Minibinder variants against ribosomal protein uL22

The binder covers a surface of large ribosomal subunit protein uL22 formed by helices and an adjoining loop. The helices offer leucine, methionine and histidine side chains among charged ones, and the loop is rich in glycine and acidic residues. The 94-residue minibinder meets this surface mainly with helix 3, supported by helix 1.

Target sequence: MDSRAVTRYISQSSRKIRKTLALVKGKNVDHALNILHFSKEKAATVIEKTLRSALSNLMQGEEGQDVSADSVTIKEAFVNGGPVQKRFRARAQGRAARIRRPSSHLTIVITDGKN

Starting binder sequence: SPELVEEVEDTLDNLAKMRRRAEGVEGFPEELFKQFDEFDKRLKELKEMIEKEAGSYEELREKRFALWKETLRFLLKALKVVRRGKREARARHQ

Modelled complex:
Amino acid sequence: MDSRAVTRYISQSSRKIRKTLALVKGKNVDHALNILHFSKEKAATVIEKTLRSALSNLMQGEEGQDVSADSVTIKEAFVNGGPVQKRFRARAQGRAARIRRPSSHLTIVITDGKN
Amino acid sequence: SPELVEEVEDTLDNLAKMRRRAEGVEGFPEELFKQFDEFDKRLKELKEMIEKEAGSYEELREKRFALWKETLRFLLKALKVVRRGKREARARHQ
């Protein structure tokens, strides 16, 4: 049984998130949670939050196999770029500057080994 | 730290949802209900510690992570019993 969670509109570039995501892709959830907890990368927090959401979704399901944290694996994990906001922001001295605000969408799919 | 408080509150919510499902299962083990109560108490005590800043951020972050992993393992154990009980109830009504 697969379970997924999506975190949208992340204020980090997709490239930075993918870098950290590569550390946990394909790992069992217990191992991935430890990697993310001890990681110093800024993206580790949003990845862990999304993974926790996928686990909550898995637990809400009525059907499925007996599962443990070391038997559930990250089946898919990917980031899509979202809209880039182009904004003018006034600075303290009255100057306007164009600011690029990255927006990313993170998807995590976990599985207990069933298709 | 409002982030750590939010994470504990999310765990408490998941625990409460699973308890409500367990209450709908005929013959759900009383020992597991006692464990629901124990985890609820521990999570609420941790939430208070975080709100009062009763420790360094790193100490509280580690306590939150350790308790969440214990709670997750318990919730997965409880889920197994809930799913088995629901299957058995359906079989009796068909």

All structures and binding outcomes here are computed predictions, not measurements. Each step makes one mutation in the running best, which is initially the starting binder.

Step 1 is Phe65→Ser in helix 3, where the phenyl ring rests against the target's Leu33, Asn34 and His37. Carrying this mutation, the binder is predicted to bind far worse, so Phe65 stays. Serine offers only a hydrogen bond to His37, and binder Arg61 loses hold of that histidine. A small polar group probably cannot replace the ring's broad cover.

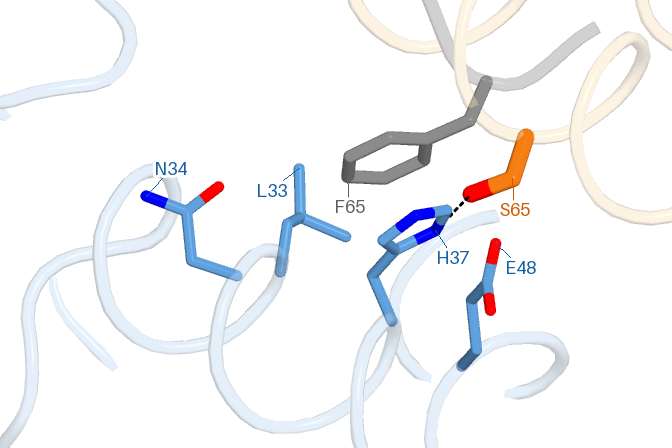
Phe65→Ser beside target Leu33, Asn34 and His37, with the old side chain gray, the new one orange and target residues blue. Only one of the repeated predictions is pictured each time, with dashes for its possible hydrogen bonds; the text goes by what most predictions agree on, which may be fewer bonds.

Step 2, Lys80→Ser, replaces a lysine that lies against Asp66 of the target loop and forms a salt bridge with it. Predicted affinity goes up, and Ser80 is carried forward. Serine still touches Asp66 and adds a hydrogen bond to the backbone of target Val67. Binder Asn14 and Met18 gain contact with target Met59, and binder Leu79 with Val67, suggesting that a short side chain lets the surfaces settle closer.

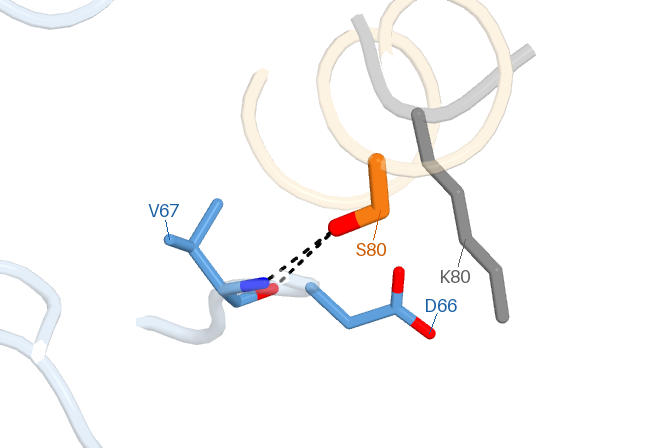
Lys80→Ser beside target Asp66 and Val67.

Step 3 is Arg83→Glu. The arginine hydrogen bonds to the target backbone at Glu63 and Gln65, lies along Glu63 and Gly64, and pairs with target Asp112. In the modelled complex, the variant binds far less favorably than the running best and is dropped. Glutamate only grazes the loop from Gly61 to Gly64, probably because it is shorter and repelled by the acidic residues there.

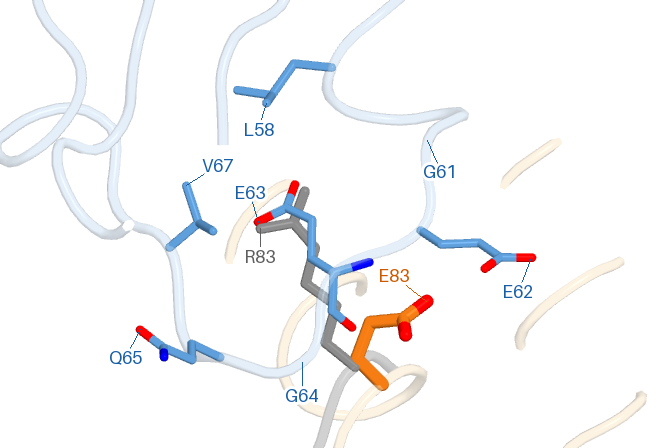
Arg83→Glu beside the target loop from Gly61 to Gln65.

Step 4, Leu79→Phe, enlarges a side chain that touches target Met59 and Val67. Applied to the running best, it is predicted to disfavor binding strongly, and Leu79 stays. The ring also reaches target Leu58 and Gly61, but binder Asn14, Arg21 and Arg83 lose contact with target Met59, Gln60 and Asp112, respectively. The extra bulk may wedge the surfaces apart.

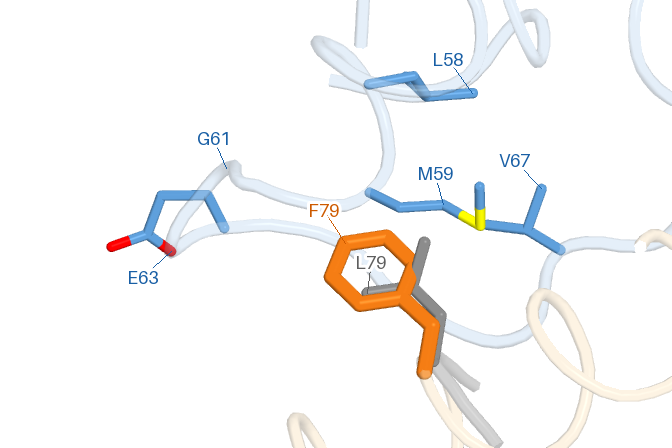
Leu79→Phe beside target Leu58, Met59, Gly61 and Val67.

Step 5, Glu62→Lys, reverses the charge of a residue that leans on target His37 and hydrogen bonds to it. With this mutation, the binder is expected to grip the target worse, so Glu62 remains. Lysine finds no lasting contact, perhaps because it cannot accept a hydrogen bond from the histidine as a carboxylate can.

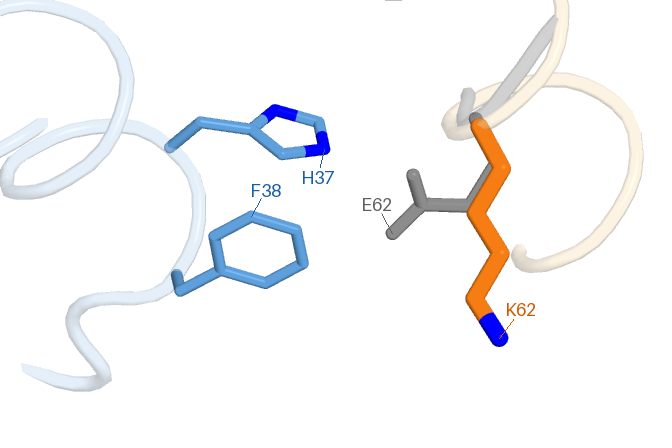
Glu62→Lys beside target His37 and Phe38.

Step 6, Glu62→Arg, replaces the same partner of target His37. If tested, this variant is predicted to come out behind the running best, and it is set aside. Arginine merely brushes His37, and a salt bridge gained between binder Arg90 and target Glu63 does not compensate. Both substitutions suggest that the histidine prefers an acceptor to a positive neighbor here.

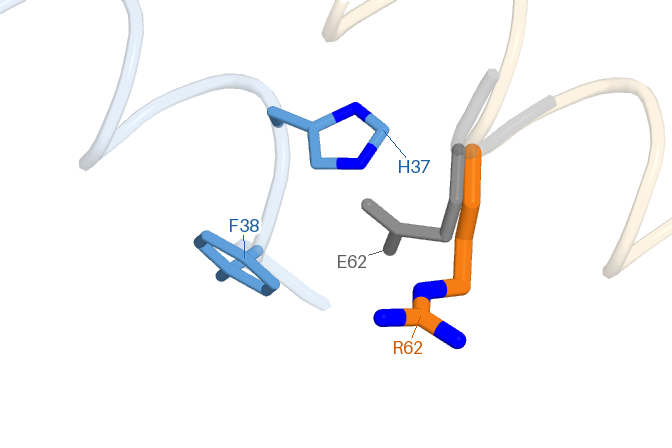
Glu62→Arg beside target His37 and Phe38.

Step 7, Ser80→Arg, changes the serine that touches target Asp66 and bonds to the Val67 backbone. Carrying arginine, the binder is predicted to bind worse, so Ser80 stays. Arginine touches both residues without making the hydrogen bond, and helix 1 loses contacts with target Met59 and Gln60. Like lysine, it seems too long for a close fit.

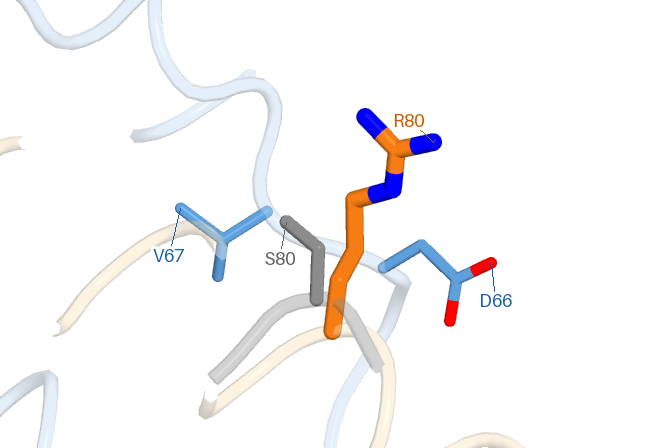
Ser80→Arg beside target Asp66 and Val67.

Step 8 is Leu76→His, at a leucine nestled among target Met59, Val67, Ser68 and Ala69. Computed affinity falls sharply, and the mutation is dropped. Histidine retains only Met59 and Ala69, and the contacts that binder Asn14, Met18 and Leu79 gained in step 2 disappear. A flat, polar ring probably suits this largely nonpolar patch poorly.

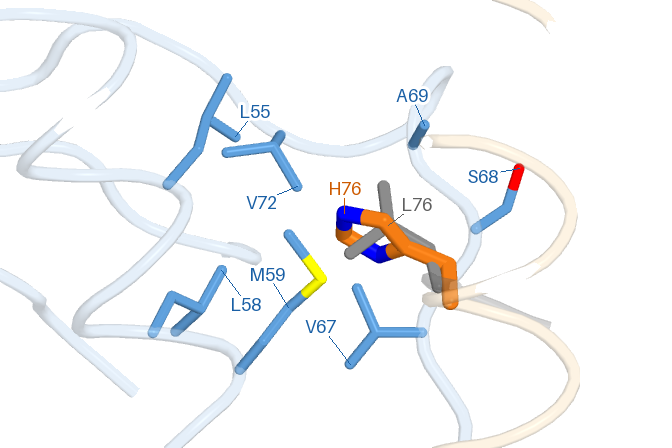
Leu76→His beside target Met59, Val67, Ser68 and Ala69.

Step 9, Arg87→Gln, replaces an arginine that bonds to the backbone of target Gly64 and pairs with Asp66. In the modelled complex, the variant binds about as favorably as the running best, which keeps Arg87. Glutamine makes no consistent contact, so the arginine's interactions appear to add little, perhaps because water competes for them.

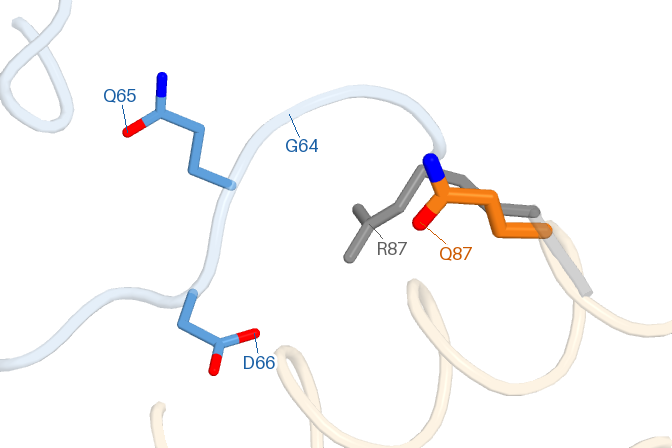
Arg87→Gln beside target Gly64, Gln65 and Asp66.

Step 10 is Arg64→His. This binder arginine forms a salt bridge with target Glu48 but also sits near the positive target Arg52. Applied to the running best, the mutation is predicted to be roughly neutral for binding and is not kept. Histidine only skims Arg52, while binder Arg73 gains contact with target Ala69. Losing an attraction and a repulsion together may even out.

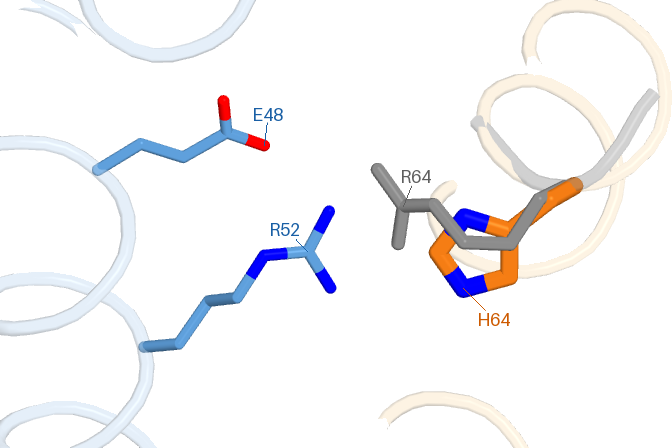
Arg64→His beside target Glu48 and Arg52.

Step 11, Arg83→Trp, returns to the arginine that engages target Glu63, Gly64, Gln65 and Asp112. With tryptophan, the binder is predicted to grip the target better, and this becomes the running best. The new residue spreads over target Met1, Gly61, Glu63, Gly64, Gln65 and Val67 and hydrogen bonds to the Gly61 backbone. Binder Arg73 and Arg90 gain salt bridges to target Asp70 and Glu63, respectively. Glycines leave the loop backbone accessible, which likely suits a broad ring that, like arginine and unlike glutamate, can donate a hydrogen bond.

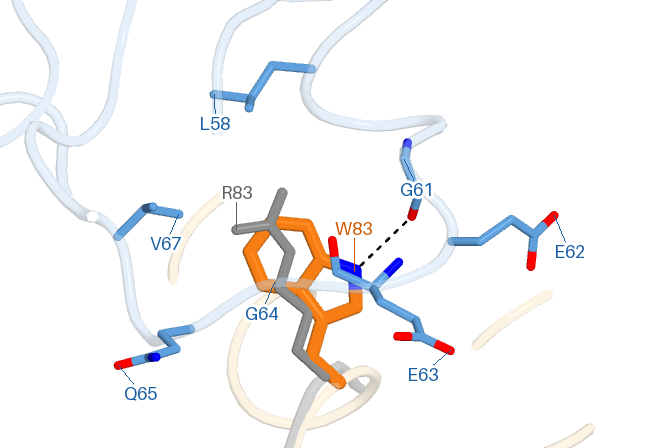
Arg83→Trp beside target Gly61, Glu63, Gly64, Gln65 and Val67.

Step 12, Leu75→Ile, shifts the branch point of a side chain resting on target Met59. If tested, the variant is expected to come out about level with the running best, and Leu75 stays. Isoleucine also meets Met59, though binder Glu7 loses its salt bridge to target Arg52. Either nonpolar shape seems adequate.

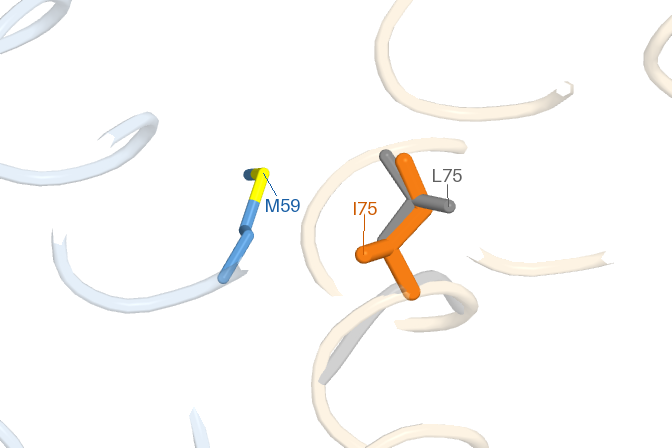
Leu75→Ile beside target Met59.

Step 13, Leu76→Ser, shrinks the leucine that now contacts target Val67, Ser68 and Ala69. Carrying serine, the binder is predicted to bind far worse, so Leu76 remains. Serine makes only glancing contact with target Met59, while binder Leu72 leaves target Leu55 and binder Arg73 loses its salt bridge to Asp30. Taken with histidine, this suggests that the site needs a well-fitted nonpolar side chain.

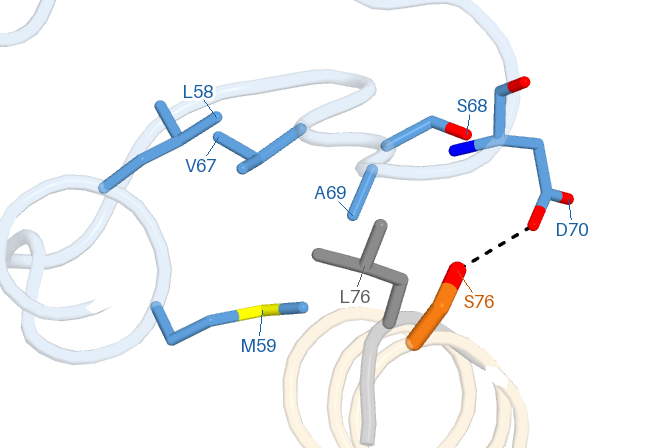
Leu76→Ser beside target Met59, Val67, Ser68 and Ala69.

Step 14, Phe65→Met, puts a flexible chain in place of the ring covering target Leu33, Asn34 and His37. Predicted affinity goes down, and Phe65 is retained. Methionine reaches only His37. The penalty is milder than with serine, consistent with nonpolar bulk helping and a broad ring fitting better still.

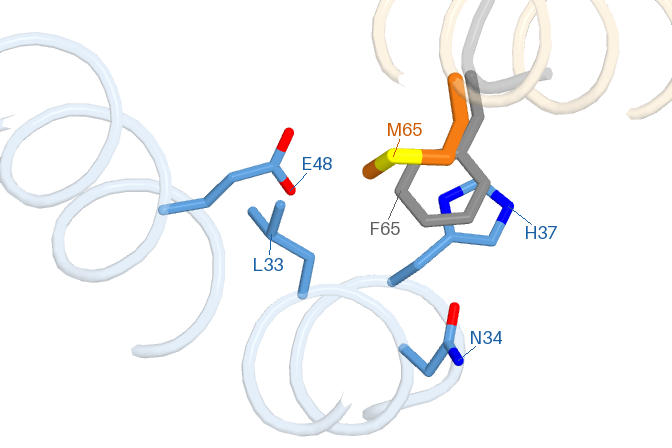
Phe65→Met beside target Leu33, Asn34 and His37.

Step 15, Trp68→Tyr, changes the aromatic residue lying against target Leu33, Arg52 and Leu55. In the modelled complex, the variant binds more favorably than the running best, and Tyr68 is carried forward. Tyrosine keeps Leu33 and Arg52, gives up Leu55 and adds nothing new. The contacts do not explain the gain.

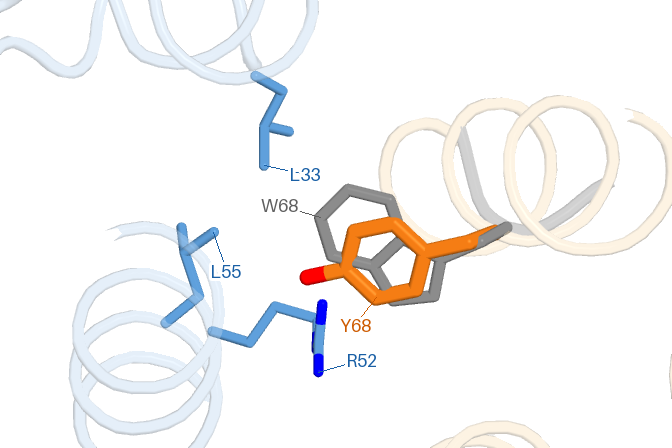
Trp68→Tyr beside target Leu33, Arg52 and Leu55.

Step 16, Arg64→Glu, reverses the charge that pairs with target Glu48 and lies near target Arg52. Applied to the running best, it leaves predicted binding about the same, so Arg64 stays. Glutamate pairs with Arg52 instead, binder Glu6 gains a salt bridge to target Lys49, and binder Leu79 loses contact with target Leu58. Either charge can apparently find a partner here.

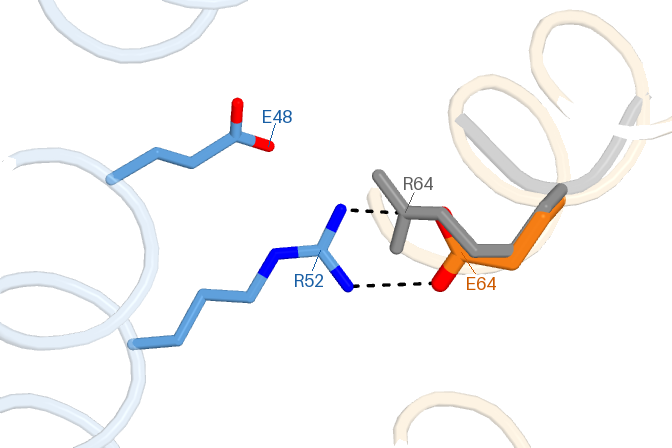
Arg64→Glu beside target Glu48 and Arg52.

The best design overall combines Lys80→Ser, Arg83→Trp and Trp68→Tyr. It is predicted to bind far better than the start, and its interface is modelled with confidence.

Final binder sequence: SPELVEEVEDTLDNLAKMRRRAEGVEGFPEELFKQFDEFDKRLKELKEMIEKEAGSYEELREKRFALYKETLRFLLKALSVVWRGKREARARHQ

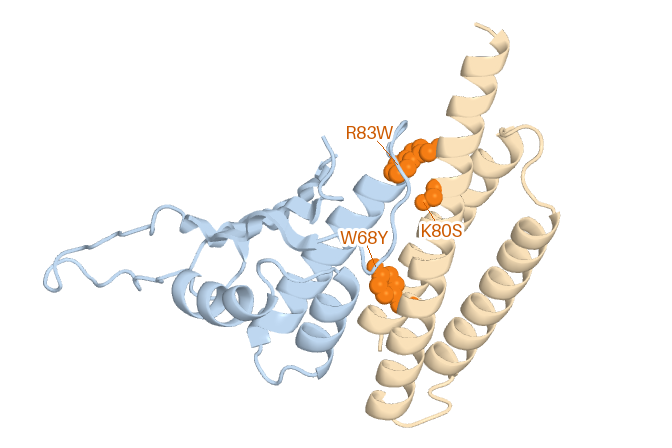
The whole final complex, with the target pale blue, the binder pale orange and side chains that differ from the start as orange spheres.

Against uL22, the predictions favor a helix 3 anchored by phenylalanine at 65 and leucines at 76 and 79, with glutamate at 62 to engage target His37. At binder position 68, tyrosine ranks above tryptophan. Along the target loop, they favor side chains that bond to its backbone: a small serine at 80 and a broad tryptophan at 83. Binder positions 64, 75 and 87 tolerate the substitutions tried. The changes to avoid, by these predictions, are positive charge at 62, loss of the ring at 65, polar residues at 76, a bulky ring at 79, long basic side chains at 80, and negative charge at 83 facing the acidic loop.